Student: A methionine juts from a strand of this target, between an alanine and a glycine. What does a minibinder need to fit that surface? The target is a bacterial HicB-like antitoxin domain protein.

Target sequence: MRYPALIDGKRGAYGVAFPDLDGVVAMGATIDEALLNAEEALRDYVLEMEADGLAIAEPTPPEAVIVPKGSSLVLVPLIRLTGRTVRANLTLDEGVAAFIDEEAKRRNMTRVSFIEWMARRVAADGV

Starting binder: GIVKQPFARKVPAENLKKHFEKKGHKVELYEDPDPEEPGDIVYVVKAKESEEIKRKIQKIVSKGQ

The predicted pose of the binder on its target:
């Protein structure tokens, strides 16, 4: 499930808000940071509404969203994190495993955190 | 007291204003010169202080701006 979001800004300061979800906003110095923060804000909002037994607005179809001048439309995925972990054993191509470990290190992330980050990026980008 | 929270961008500031207004708060949104970048502006969300407003703004600021 993806919610439309509006992003405005320039290099150094980007802002995101969800037209369907009042009070769900995020900021970031880069587009990627702002979108990651928006994903987290969306997830937190949904968890709070569900915990309170409140209905969550359906996403407006992207073609029906009014995009103000100076902003852009992006789609932000809702990934429902449970907070529970499962054990997964993986066998990977040696070159792929090395790339994953090198990228995780470069980003100051654990292997697990980087794998989960990649999954969120695929969900956001629709690859 | 009064909360005055500057935002670098209009989109999140406008959304937040609408959110607090729907919750029954009186909220103003105005432009002000950016004290750290001459020639730029910030979008200030102004409202009477409450625990709901403080908690919401703190969460937003701690994650992004």
């Amino acid at each position: 499930m993806r919610y439309p979001a509006l992003i405005d800004g320039k290099r150094g300061a980007y802002g995101v808000a969800f037209p369907d979800l009042d009070g769900v906003v995020a900021m970031g110095a880069t587009i990627d940071e702002a979108l990651l923060n928006a994903e987290e804000a969306l997830r937190d909002y949904v968890l709070e509404m569900e915990a309170d037994g409140l209905a969550i607005a359906e996403p407006t179809p992207p073609e029906a969203v009014i995009v103000p001048k100076g902003s852009s439309l992006v789609l932000v995925p809702l990934i429902r994190l449970t907070g529970r972990t499962v054990r997964a054993n993986l066998t990977l191509d040696e070159g792929v495993a090395a790339f994953i470990d090198e990228e995780a290190k470069r980003r100051n992330m654990t292997r697990v955190s980087f794998i989960e980050w990649m999954a969120r990026r695929v969900a956001a980008d629709g690859v | 007291g009064i909360v005055k929270q500057p935002f670098a961008r209009k989109v999140p500031a406008e959304n937040l204003k609408k959110h607090f207004e729907k919750k029954g708060h009186k909220v103003e949104l105005y432009e002000d010169p950016d004290p750290e970048e001459p020639g730029d502006i910030v979008y200030v969300v102004k409202a009477k202080e409450s625990e709901e407003i403080k908690r919401k703004i703190q969460k937003i600021v701690s994650k992004g701006q």

Tutor: Every structure here is predicted, and every change in binding is computed rather than measured. We compare each variant with the working design, initially this starting binder.

Student: Binder Pro12, in the first helix, rests on target Gly15, Val25 and Met27, while binder Asn15 hydrogen-bonds to the target's backbone. Weaker or stronger with P12H+N15Q?

Tutor: Weaker, by prediction, with no reliable bound structure. Larger side chains may crowd the target's strands, but neither substitution can be blamed alone.

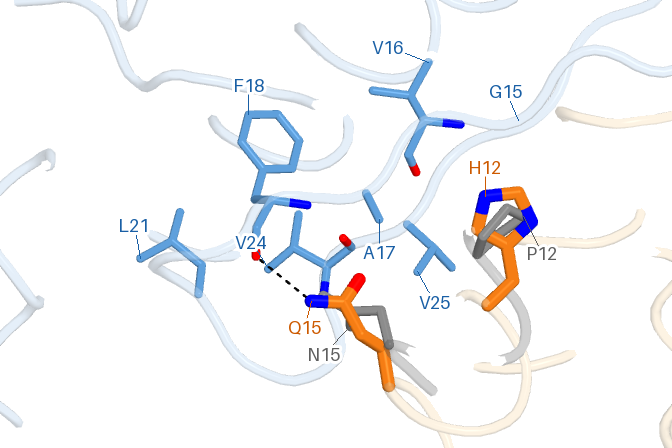
P12H+N15Q near target Gly15, Ala17 and Val25, with old side chains gray, new ones orange and target residues blue. Dashes in these pictures mark polar contacts in a single prediction; the text counts only contacts that most of the models share.

Student: Binder Arg9 lies along target Asp8, Ala13 and Gly15, and binder Lys63 pairs with target Asp44. Does R9I+K63N push affinity up or down?

Tutor: Neither direction, in the model. Ile9 keeps some packing, while Asn63 loses the salt bridge. Removing a positive charge near target Lys10 might offset the losses.

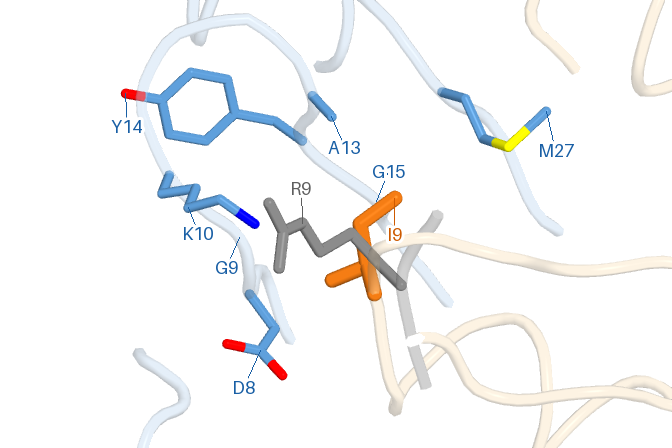
R9I beside target Asp8, Lys10 and Ala13.

Student: Binder Ile60, in the second helix, meets target Val25. Tell me whether I60L gains or loses affinity.

Tutor: Neither; predicted affinity is about unchanged. Leucine covers the same valine, so either hydrophobic shape seems acceptable.

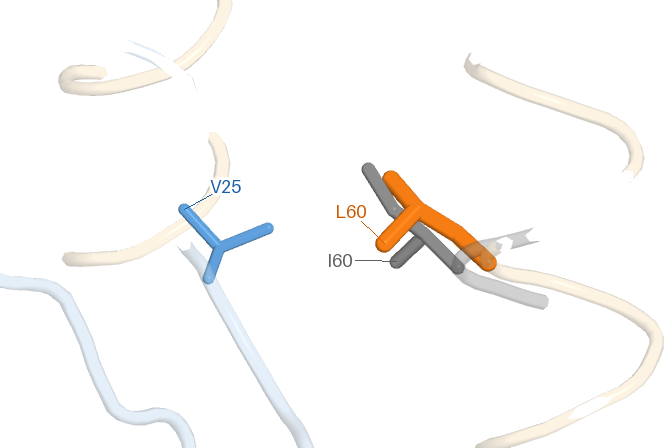
I60L against target Val25.

Student: In the binder's first helix, His19 hydrogen-bonds to the backbone of target Asp22, and Lys22 pairs with that aspartate's charge. True or false: H19K+K22N binds less tightly.

Tutor: True, as predicted, and no dependable complex emerges. Disturbing both links to the aspartate could explain it.

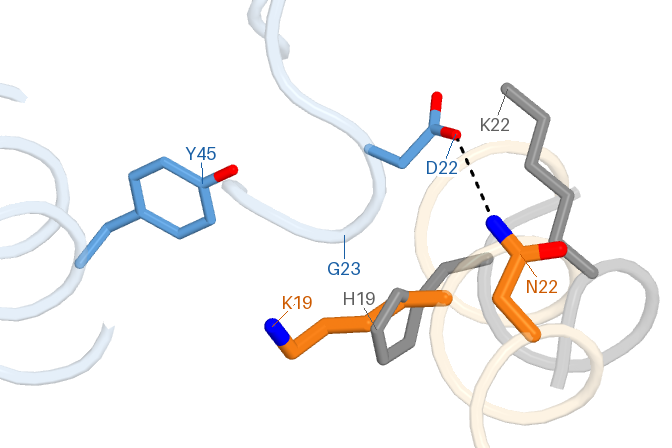
H19K+K22N near target Asp22, Gly23 and Tyr45.

Student: The binder's terminal Gln65 touches target Met27. Weaker or stronger with Q65T?

Tutor: Neither, the model suggests. Threonine makes no lasting contact, so that touch looks dispensable.

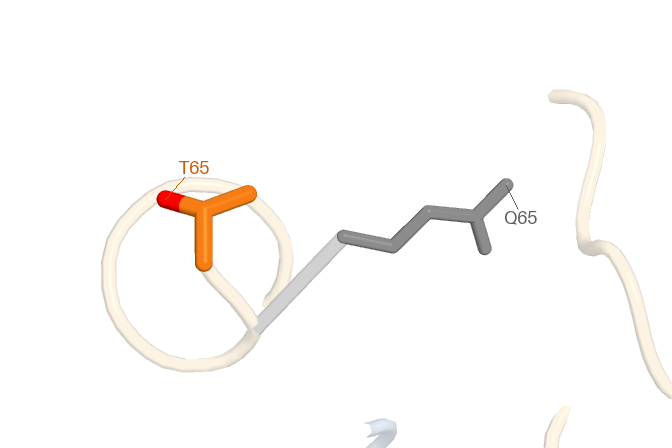
Q65T, with the old binder overlaid on the new pose and no target residue close enough to draw.

Student: Would P12L, replacing the proline over target Gly15, Val25 and Met27, move affinity up or down?

Tutor: Neither way, by prediction. Leucine keeps the valine and methionine contacts but leaves the glycine, apparently fitting no better.

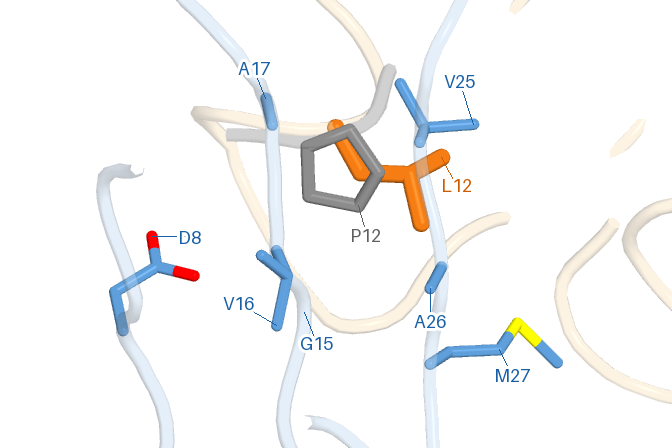
P12L facing target Gly15, Val25 and Met27.

Student: Binder His19 sits against target Asp22 and Gly23. Does H19R gain or lose affinity?

Tutor: It loses predicted affinity, and its placement becomes uncertain. Histidine's compact ring probably matters more than offering the aspartate a positive charge.

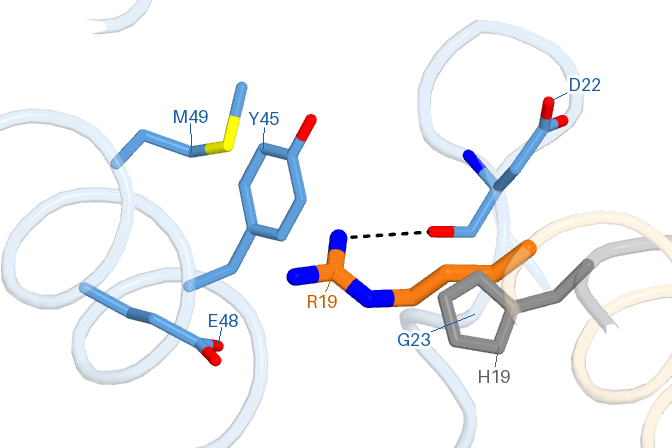
H19R near target Asp22, Gly23 and Glu48.

Student: True or false: P12Y, at the proline touching target Gly15, Val25 and Met27, loosens binding.

Tutor: True in the model, which finds no convincing fit. An aromatic ring may be too bulky so close to the strands.

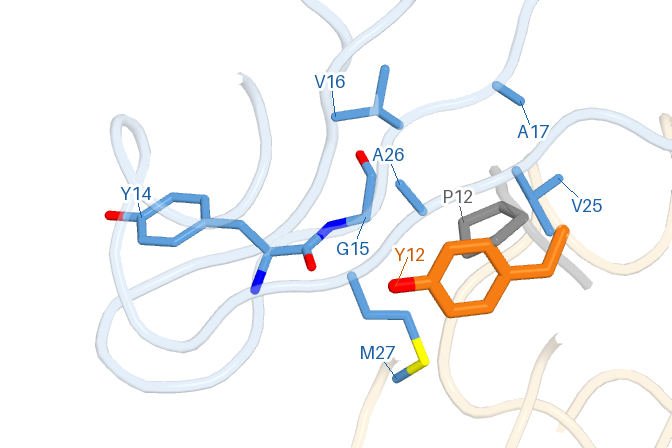
P12Y facing target Gly15, Val25 and Met27.

Student: Binder His19 engages target Asp22, and binder Lys63 reaches target Asn37 and Asp44. Weaker or stronger with H19Q+K63Q?

Tutor: Predicted weaker, without a trustworthy structure. H19R makes me suspect the histidine's loss, though this pair cannot settle that.

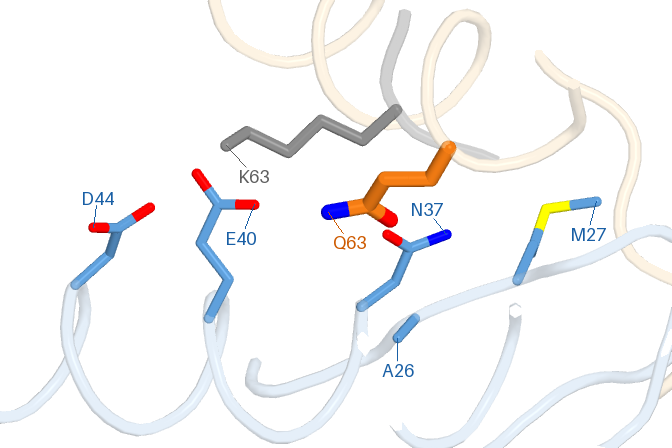
K63Q near target Asn37, Glu40 and Asp44.

Student: I'd welcome your opinion on P12V+N15A. The proline contacts target Gly15, Val25 and Met27; the asparagine bonds to the backbone of target Phe18 and Gly23. Up or down?

Tutor: Predicted affinity goes far up, and this becomes the working design. Val12 keeps the proline's partners, while Ala15 only grazes target Ala17 and Val25. Binder His19 now bonds to target Asp22's side chain, and binder Ile60 reaches target Met27. Compact side chains may let the helix settle better.

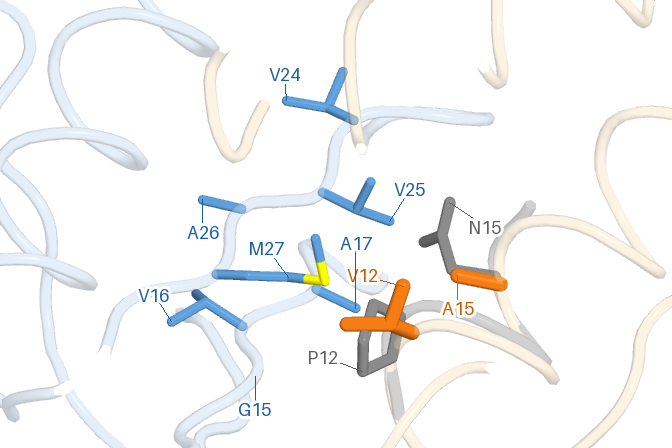
P12V+N15A against target Gly15, Ala17, Val25 and Met27.

Student: Binder Asp40, in a loop, pairs with target Lys10, and binder Lys56 bonds to target Gly23's backbone. Does D40S+K56T gain or lose affinity?

Tutor: It loses a great deal, by prediction. Neither replacement holds a contact, and the binder's tail loses its bonds to target Met27 and Glu40. Both side chains are probably too short, and serine lacks the charge.

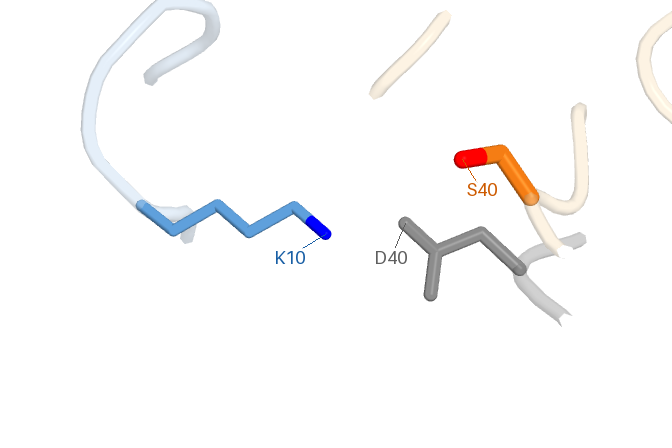
D40S beside target Lys10.

Student: Binder Ala15 skims target Ala17 and Val25. True or false: A15N binds less tightly.

Tutor: False; computed binding is roughly equal, and alanine stays. Asparagine bonds to the backbone of target Phe18, Leu21 and Gly23, but binder Val11 loses its bond to target Asp8. Since restoring asparagine costs little, P12V appears to carry the earlier gain.

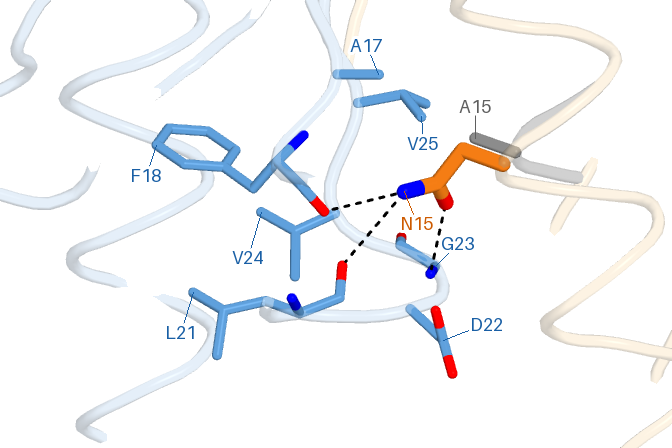
A15N near target Phe18, Leu21 and Gly23.

Student: Binder Lys10 brushes target Asp8, and binder Lys59 brushes target Asp44 and Glu48. Weaker or stronger with K10R+K59M?

Tutor: Weaker, the model says. Arg10 remains marginal, Met59 finds no stable partner, and contacts with target Met27 and Glu40 lapse elsewhere. Losing a positive charge near the target's acids may contribute.

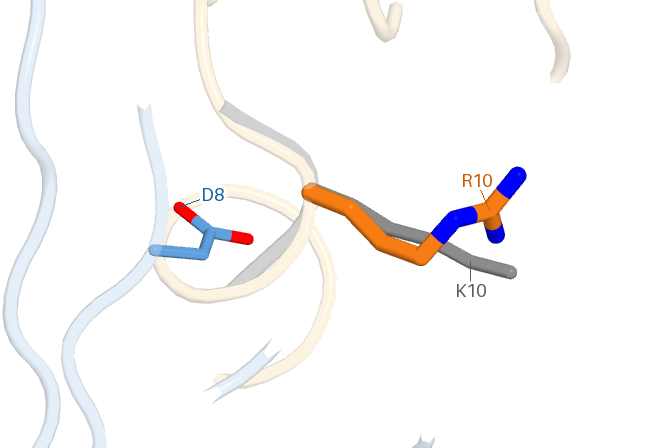
K10R beside target Asp8.

Student: Binder Val11 nestles against target Asp8, Gly15 and Val16, and binder Gly64 shares a backbone hydrogen bond with target Met27. Does V11W+G64F send affinity up or down?

Tutor: Far down, in the prediction, with no credible docking. Large rings probably obstruct these close backbone approaches, though either could be responsible.

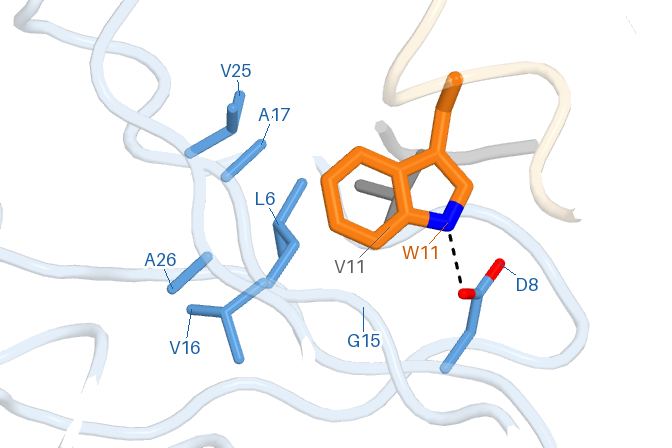
V11W near target Leu6, Asp8 and Val16.

Student: Binder Leu16 hardly reaches target Val25. Tell me whether L16G gains or loses affinity.

Tutor: Predicted affinity falls steeply, and the bound arrangement is unresolved. So faint a contact cannot explain that; glycine may destabilize the first helix or the binder's core.

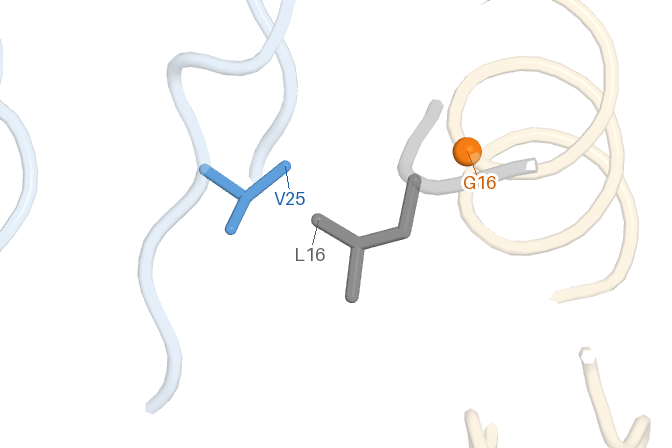
L16G near target Val25, with the variant overlaid on the earlier design's pose.

Student: Binder Val11 bonds through its backbone to target Asp8, and binder Lys59 lies near target Asp44 and Glu48. True or false: V11Y+K59H binds less tightly.

Tutor: True, far less tightly as modelled, with no settled complex. Both variants with a ring at binder position 11 fare badly, suggesting limited room, although each carries another substitution.

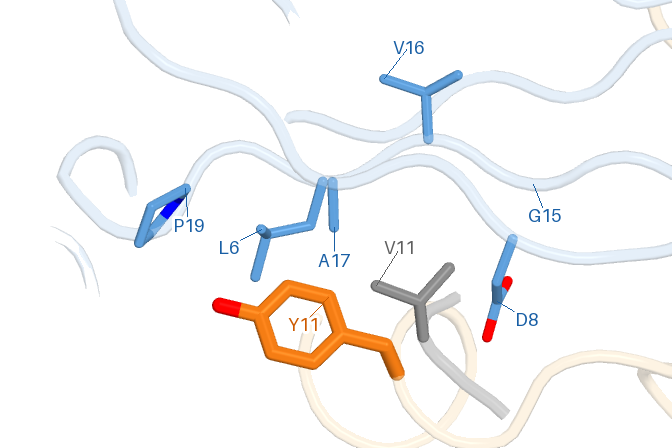
V11Y near target Leu6, Asp8 and Ala17.

Student: Binder Val61 grazes target Met27, whose backbone bonds to binder Gly64. Weaker or stronger with V61I+G64A?

Tutor: Weaker, by prediction, despite added salt bridges elsewhere. Ile61 still only grazes the methionine, Ala64 touches it without the hydrogen bond, and binder Gln65 leaves target Glu40. Extra bulk may displace the second helix's end.

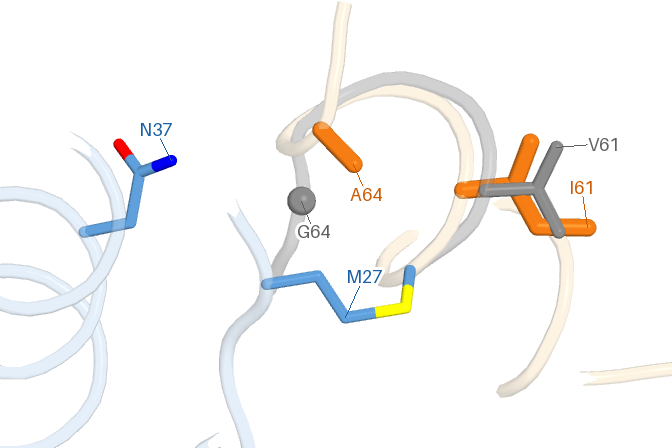
V61I+G64A near target Met27 and Asn37.

Student: Binder Arg9, just before the first helix, bonds to target Ala13's backbone and lies near target Asp8 and Lys10. Does R9S push affinity up or down?

Tutor: Far up, in the model, making this the working design. Ser9 hydrogen-bonds to target Asp8 and touches target Gly15. Binder Lys10 regains a backbone bond to that aspartate, and binder Asp34 pairs with target Lys10, although binder Gly64 loses its bond. Relief of charge repulsion probably helps, but R9I+K63N removes that charge without a gain, so serine's size and hydroxyl may matter too.

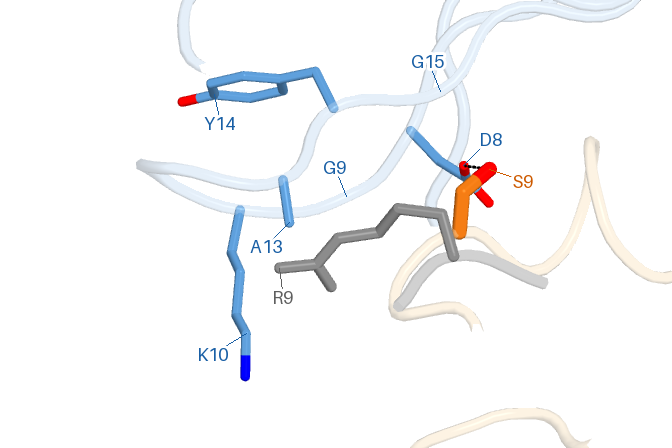
R9S beside target Asp8, Lys10 and Gly15.

Student: Which design ranks best overall?

Tutor: The one carrying R9S+P12V+N15A, predicted to bind far more strongly than the start.

Final binder: GIVKQPFASKVVAEALKKHFEKKGHKVELYEDPDPEEPGDIVYVVKAKESEEIKRKIQKIVSKGQ

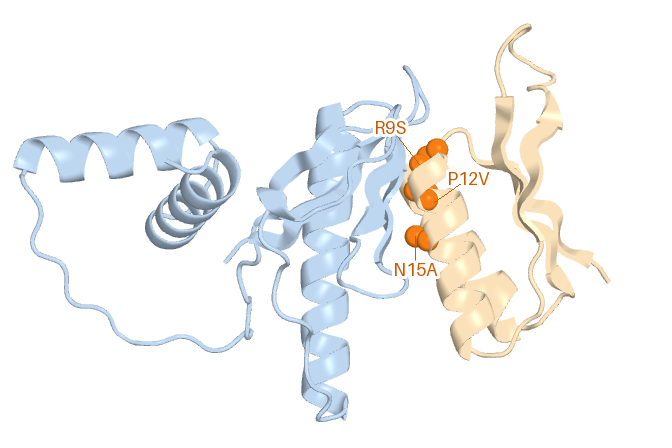
The whole final complex, with the target pale blue, the binder pale orange and side chains that differ from the start as orange spheres.

Student: So what does this target want from a binder?

Tutor: The predictions favor compact side chains against its strands: a small hydrogen-bonding residue at binder position 9 for target Asp8, and valines at 11 and 12 over target Leu6, Gly15, Ala17 and Val25. Binder position 15 accepts alanine or asparagine, and position 60 isoleucine or leucine.

They also favor keeping binder His19 against target Asp22, and binder Leu16, probably for the fold. Binder Asp34 and Asp40 complement target Lys10, while binder Lys56 holds target Gly23's backbone, though their separate contributions are unresolved.

They disfavor aromatic rings at binder position 12 and probably 11, glycine at 16, replacing His19, and, less certainly, added bulk at 64.